# Tuning a nanobody against DNA topoisomerase I

Our target was DNA topoisomerase I from the TACK group, possibly a single domain of it: MKCRICNREALEKYCELHEKAYRNIVQKYDSWKRAMDVSWKEYLNEIAKNPYTGSWAKEVAEQLLKNEDR

Here is the starting nanobody, numbered sequentially along its chain: EVQLVESGGGLVQPGGSLTLSCAASGFPVSDATMAWYRQAPGKKRELVAGILILGGTYYMDSVKGRFTISRDNAKNSVYLQMNSLRAEDTAVYYCAAGRNILYGEFNYWGQGTLVTVSS

Computed backbone of the complex, before any changes:
């Protein structure tokens, strides 16, 4: 099956590189929610707007925001 | 080179006010999550206030209504307005920036500025 973002083969939702970024985003969310009480949507927007976010993570965050899914 | 330089600390009586400043260099403050932490002698460092890139703010419960975090993009600075100060607010206050959100909450820290609240 194809990655939701690119033409590479997907392991589940995303290719290997976007899947690694997705898992990191999910893993870090609990820590940020505890520290700053951010919602999932606010968190994804913070990731997408931060210019130091790597391209793989930024693309996943933008894709999740566009689909309004987890 | 990234630097965060705090200023504005000092000695103040209970009920008084101080404004802490954090001047940032090497990045725009509008591009990072910014926060103030404090550490009293013998205690763990604690998050006091934070401001997100998109403008959301957070305050620890004991400072809500007394402290205000703000950001001035033109001066590339972050402020902590502290009102109605109490002895328990005595601490070294640190400015922190979260420029790499996925590797840690905050990657850059200043040296700290001392706030002493006593009679």
């Amino acid at each position: 099956m194809k990655c939701r973002i690119c033409n590479r083969e997907a392991l589940e939702k995303y290719c290997e590189l976007h899947e690694k970024a997705y898992r990191n985003i999910v893993q870090k969310y609990d820590s940020w929610k505890r520290a700053m009480d951010v919602s999932w949507k606010e968190y994804l927007n913070e990731i997408a707007k931060n210019p130091y976010t790597g391209s793989w993570a930024k693309e996943v965050a933008e894709q999740l925001l566009k689909n309004e899914d987890r | 080179e990234v630097q965060l330089v705090e200023s504005g600390g000092g000695l103040v009586q209970p009920g008084g006010s101080l404004t802490l400043s954090c001047a940032a260099s090497g990045f725009p403050v509008s591009d990072a999550t910014m926060a103030w932490y404090r550490q009293a002698p013998g205690k763990k460092r604690e998050l006091v206030a934070g401001i997100l890139i998109l403008g959301g703010t957070y305050y620890m419960d004991s400072v809500k209504g007394r402290f205000t975090i703000s950001r001035d993009n033109a001066k590339n600075s972050v402020y902590l307005q502290m009102n109605s100060l109490r002895a328990e607010d005595t601490a070294v206050y640190y400015c922190a920036a979260g420029r790499n959100i996925l590797y840690g909450e905050f990657n850059y820290w200043g040296q700290g500025t001392l706030v002493t609240v006593s009679s």

Every structure and outcome here was computed from a predicted interface, and none was measured.

## Trial 1: Positions 31 and 99

With D to Y at position 31 and R to Y at position 99, in the binder's CDR1 and CDR3 loops, the predicted complex stayed about as strong as before. Neither design could be placed reliably on the target, so we had no contacts to compare. The start remained the running best.

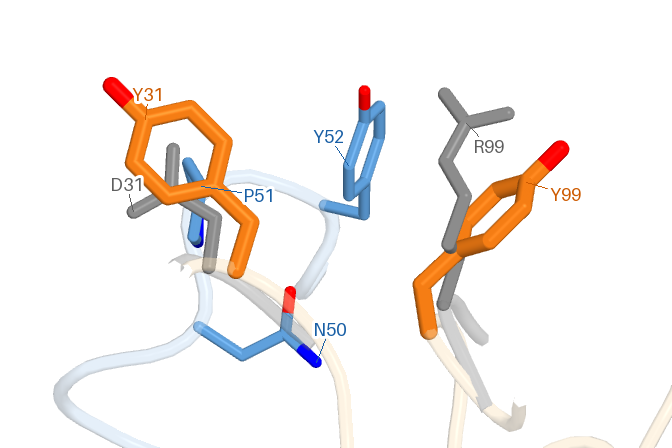
The mutations to Y31 and Y99 with target N50, P51 and Y52, showing old side chains in gray, new ones in orange and target residues in blue. Each close-up shows one of several predicted models, with close polar atoms joined by dashes; the text goes by what most predictions agree on, which may be fewer bonds.

## Trial 2: Positions 31 and 58

D to L at position 31, together with Y to L at position 58 in CDR2, was expected to lower affinity. The binding geometry was still uncertain and offered no explanation, and the pair was dropped.

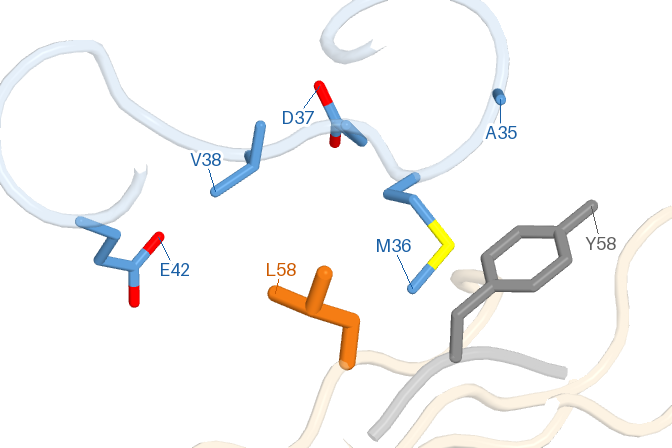
Y to L at position 58, with target A35 through V38 and E42.

## Trial 3: Position 103

The variant with Y to D at position 103, in CDR3, was predicted to bind more strongly than the running best, and replaced it. We now had a credible pose, yet D103 only grazed target K28. Their opposite charges may have helped, but so faint a contact hardly explained the gain.

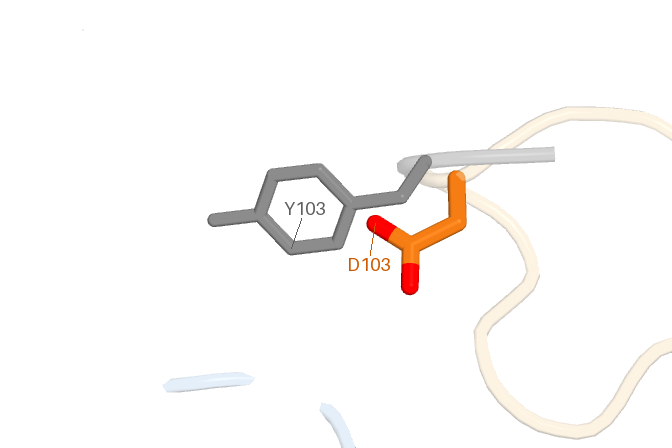
Y to D at position 103, with no target residue near enough to draw.

## Trial 4: Positions 33 and 54

It seemed that T to I at position 33 and L to I at position 54 left predicted affinity higher. In CDR1, I33 kept threonine's contacts with target W32 and M36 and also reached E46. In CDR2, I54 still lay against target N45, E46 and K49, kept its backbone hydrogen bond to E46, and added E42.

Binder I53 and I101 also settled against target E46, and binder L102 against target T53. Broader packing plausibly helped, though we could credit neither mutation alone. Both were carried forward.

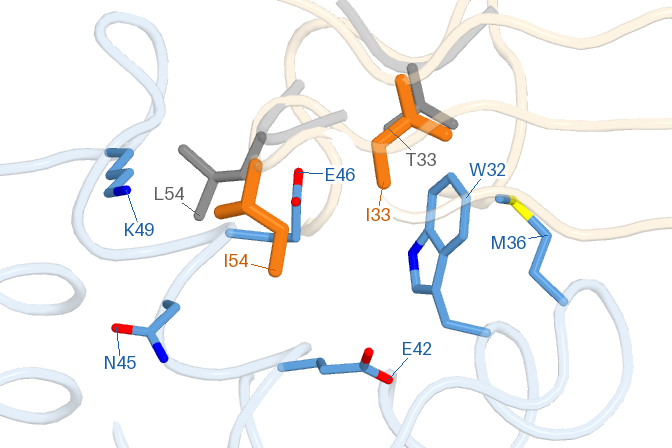
The mutations to I33 and I54, with target W32, M36, E42, N45, E46 and K49.

## Trial 5: Position 104

Owing to G to D at position 104, in CDR3, the modelled complex weakened. Like glycine, aspartate only brushed target K28 and W32. Hydrogen bonds appeared elsewhere, but binder L102 lost its backbone bond to target K28 and its contact with T53, suggesting a disturbed loop. Glycine stayed.

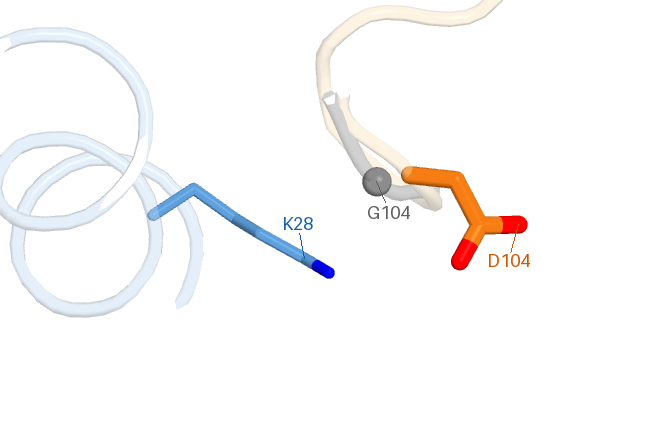
G to D at position 104, with target K28.

## Trial 6: Positions 53 and 98

I to E at position 53 and G to V at position 98 were together expected to raise affinity. In CDR2, E53 kept the backbone hydrogen bond to target E46 and added a hydrogen bond to N50, although it brought a negative charge close to E46's own. In CDR3, V98 rested against target W32, which glycine had scarcely reached.

Binder D31, N100 and I101 gained contacts, while L102 and E105 lost some. The new bonding and packing may have outweighed the repulsion, and both mutations joined the running best.

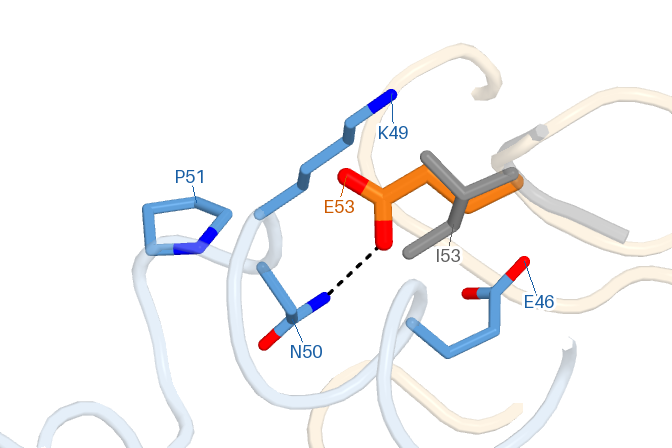
I to E at position 53, with target E46, K49, N50 and P51.

## Trial 7: Positions 27 and 106

The variant with F to W at position 27 and F to Y at position 106 was predicted to bind more weakly than the running best. In CDR1, the larger W27 made fuller contact with target Y52. In CDR3, however, Y106 kept target W32 but lost M36, perhaps because a hydroxyl suited that nonpolar patch poorly. Binder N100 and L102 also rearranged their contacts, and neither mutation was kept.

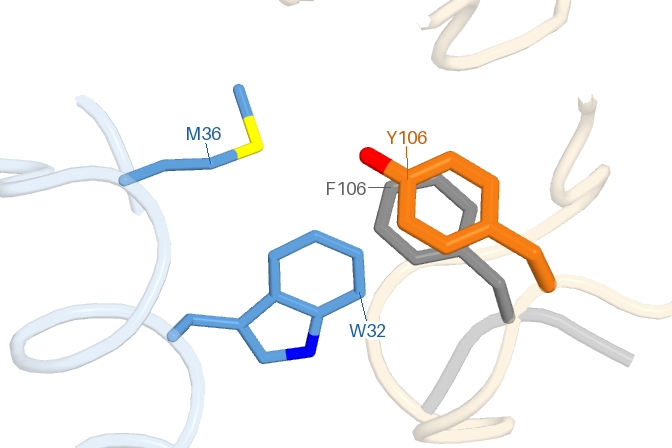
F to Y at position 106, with target W32 and M36.

## Trial 8: Positions 53 and 58

It appeared that E to N at position 53 and Y to L at position 58 left computed affinity lower. N53 retained the backbone bond to target E46 but lost both hydrogen bonding and packing with N50. L58 still met target M36, while binder I33 slipped off target W32. Losing N50 was one plausible cost, but either mutation could have been responsible. Both were discarded.

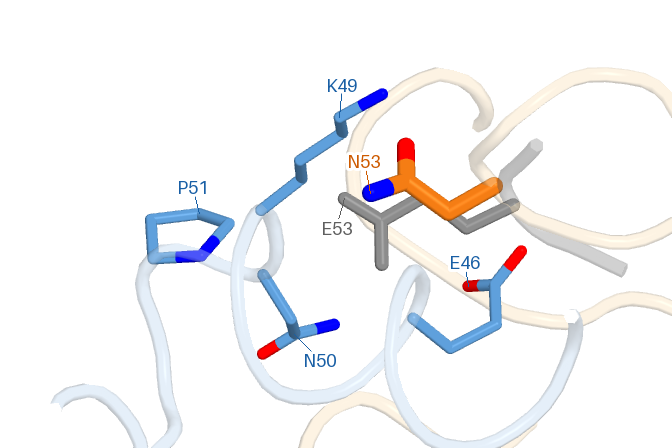
E to N at position 53, with target E46, K49, N50 and P51.

## Trial 9: Position 105

After E to D at position 105, the predicted complex held much as before. Both acidic side chains merely skimmed target W32, so shortening this CDR3 residue probably had little to disrupt. The running best stood.

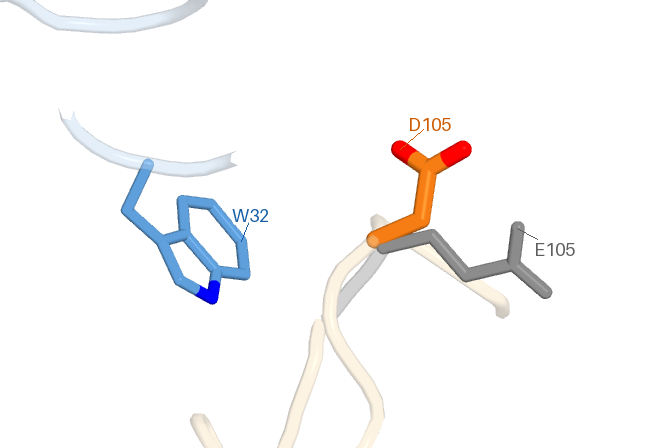
E to D at position 105, with target W32.

## Trial 10: Positions 31 and 106

D to E at position 31, with F to I at position 106, was expected to reduce affinity. E31 preserved the backbone bond to target N50 and the contact with P51. But where phenylalanine had covered target W32 and M36, I106 found no lasting partner, and binder L52 and N100 lost packing too. The missing ring was the likelier cause, though it was not tested alone. The pair was set aside.

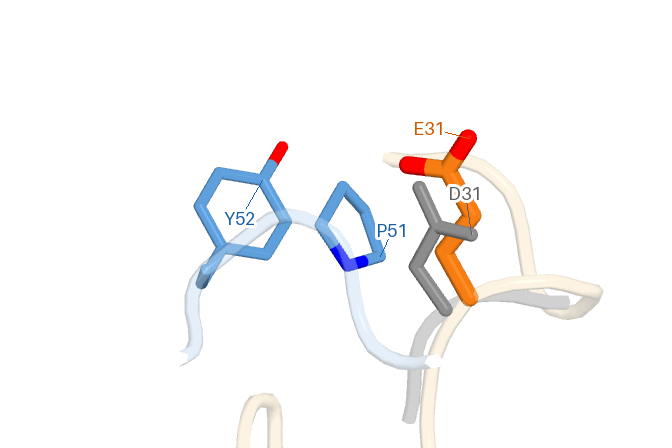
D to E at position 31, with target P51 and Y52.

## Trial 11: Position 58

The variant with Y to F at position 58 showed predicted binding on par with the running best. Its ring still leaned on target M36 and also touched D37, so the hydroxyl seemed dispensable. With no clear gain, tyrosine stayed.

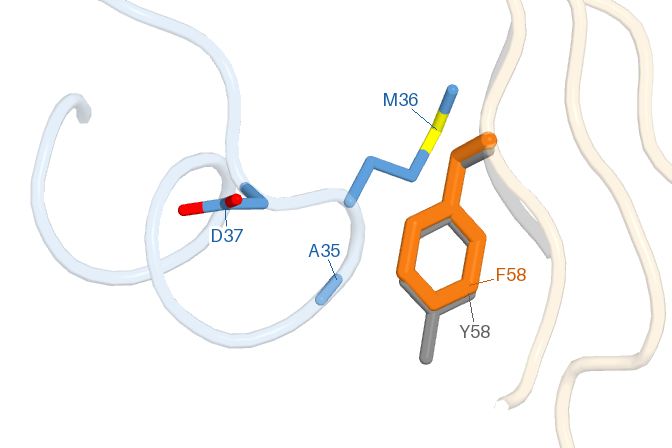
Y to F at position 58, with target A35, M36 and D37.

## Trial 12: Position 104

It seemed that G to Y at position 104 left modelled affinity far lower. Tyrosine pressed against target S31, W32 and A35, on a helix that glycine had only brushed. But consider its neighbors: binder N100, I101 and F106 lost their packing against target T53, Y43 and M36, respectively. The bulky ring probably displaced the loop, and it was not kept.

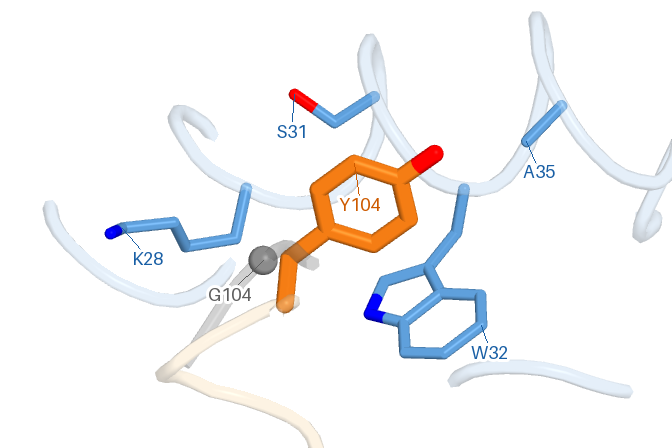
G to Y at position 104, with target K28, S31, W32 and A35.

## Trial 13: Position 104

Owing to G to E at position 104, the predicted complex weakened. Glutamate turned glycine's glancing contacts into packing with target K28 and a hydrogen bond to S31, but binder F106 again lost target M36. Three different side chains had now fared worse here, suggesting that the loop needed glycine's small size or flexibility. Glycine remained.

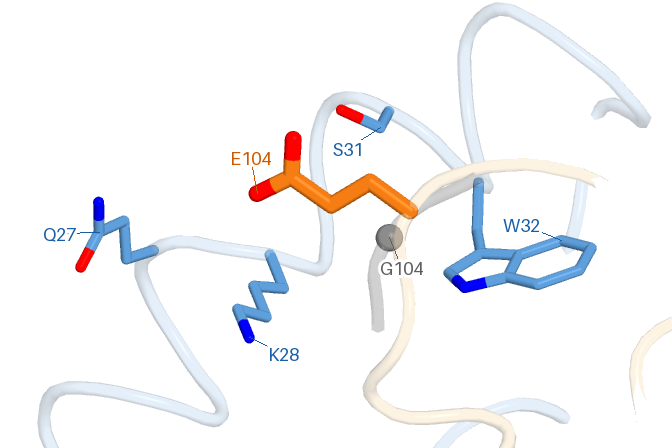
G to E at position 104, with target Q27, K28, S31 and W32.

## Trial 14: Position 98

V to Y at position 98 was expected to lower affinity sharply. Tyrosine met target W32 as valine had, but binder L52 lost target M36, and binder N100 and L102 lost packing with target T53. The site apparently had room for a compact side chain but not a large ring, so valine stayed.

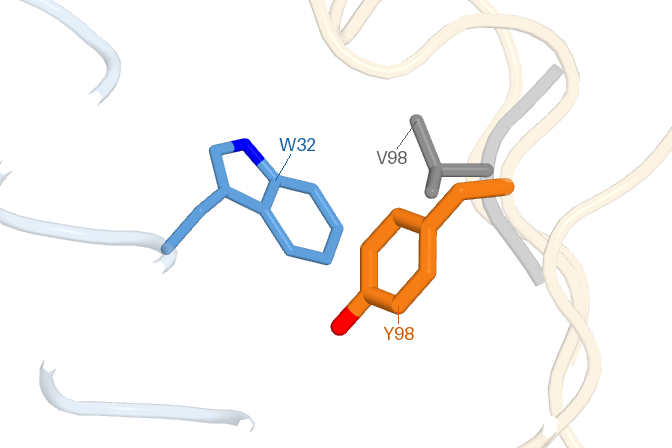
V to Y at position 98, with target W32.

## Trial 15: Position 28

The variant with P to L at position 28, in CDR1, was predicted to bind about as well as the running best. Proline had only grazed target Y52, and leucine made no consistent contact, suggesting a peripheral position. Binder I33 lost target W32 without evident cost. Proline was retained.

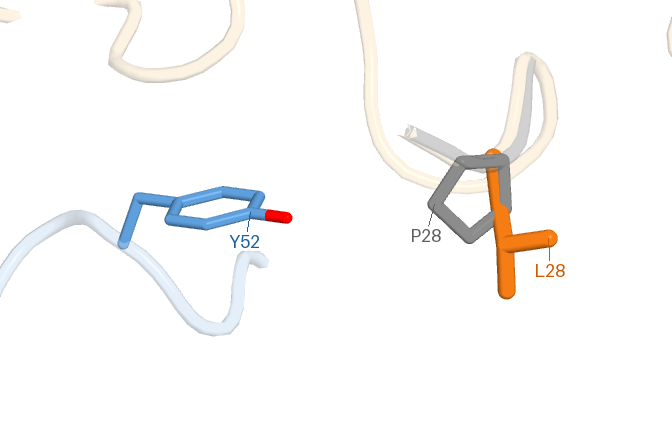
P to L at position 28, with target Y52.

## Trial 16: Positions 52 and 100

It appeared that L to A at position 52 and N to Q at position 100 left predicted affinity far lower, and the binder could no longer be placed reliably. In CDR2, L52 had nestled among target M36, V38, E42 and E46. In CDR3, N100 had hydrogen-bonded to the backbone of target Y52 and lain against Y52 and T53. Alanine may have left a cavity, or the longer glutamine may have misplaced its amide. Neither was kept.

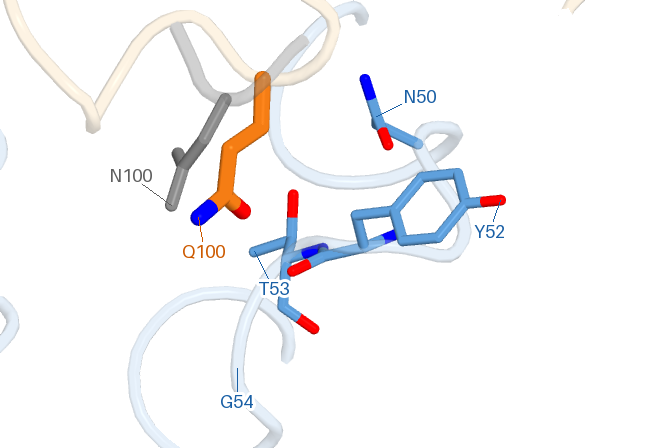
N to Q at position 100, with target N50, Y52, T53 and G54.

## What the predictions favored

The overall best emerged in trial 6, carrying the new residues I33, E53, I54, V98 and D103: EVQLVESGGGLVQPGGSLTLSCAASGFPVSDAIMAWYRQAPGKKRELVAGILEIGGTYYMDSVKGRFTISRDNAKNSVYLQMNSLRAEDTAVYYCAAVRNILDGEFNYWGQGTLVTVSS

It was predicted to bind far better than the start, with moderate confidence in its interface.

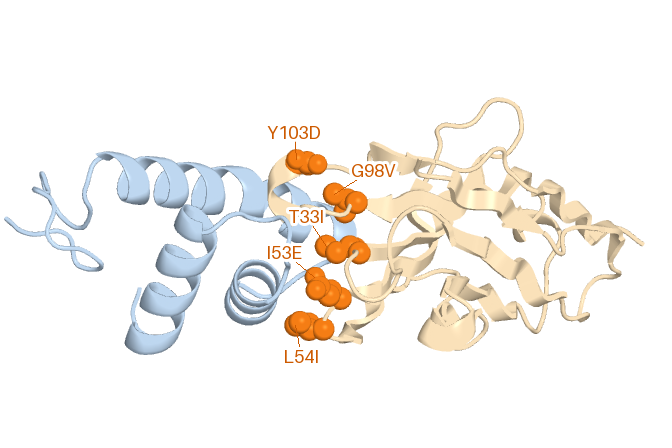
The whole final complex, with the target pale blue, the binder pale orange and the mutated side chains as orange spheres.

So what did this target want? The predictions favored nonpolar cover for its helical W32 and M36, supplied by binder I33, L52, a compact V98, and rings at 58 and 106. Binder I54, I101 and L102 extended that packing across the helices. At the target loop from N50 to T53, they favored hydrogen bonds, from binder E53 and N100 and the backbones of D31 and R99.

They tolerated the single mutations tried at binder positions 28, 58 and 105, but argued against replacing G104 or putting a large ring at 98. Paired mutations also cautioned, less conclusively, against disturbing L52, E53, N100 or F106, or putting leucine at 58. Above all, they favored added contacts that left the central packing in place.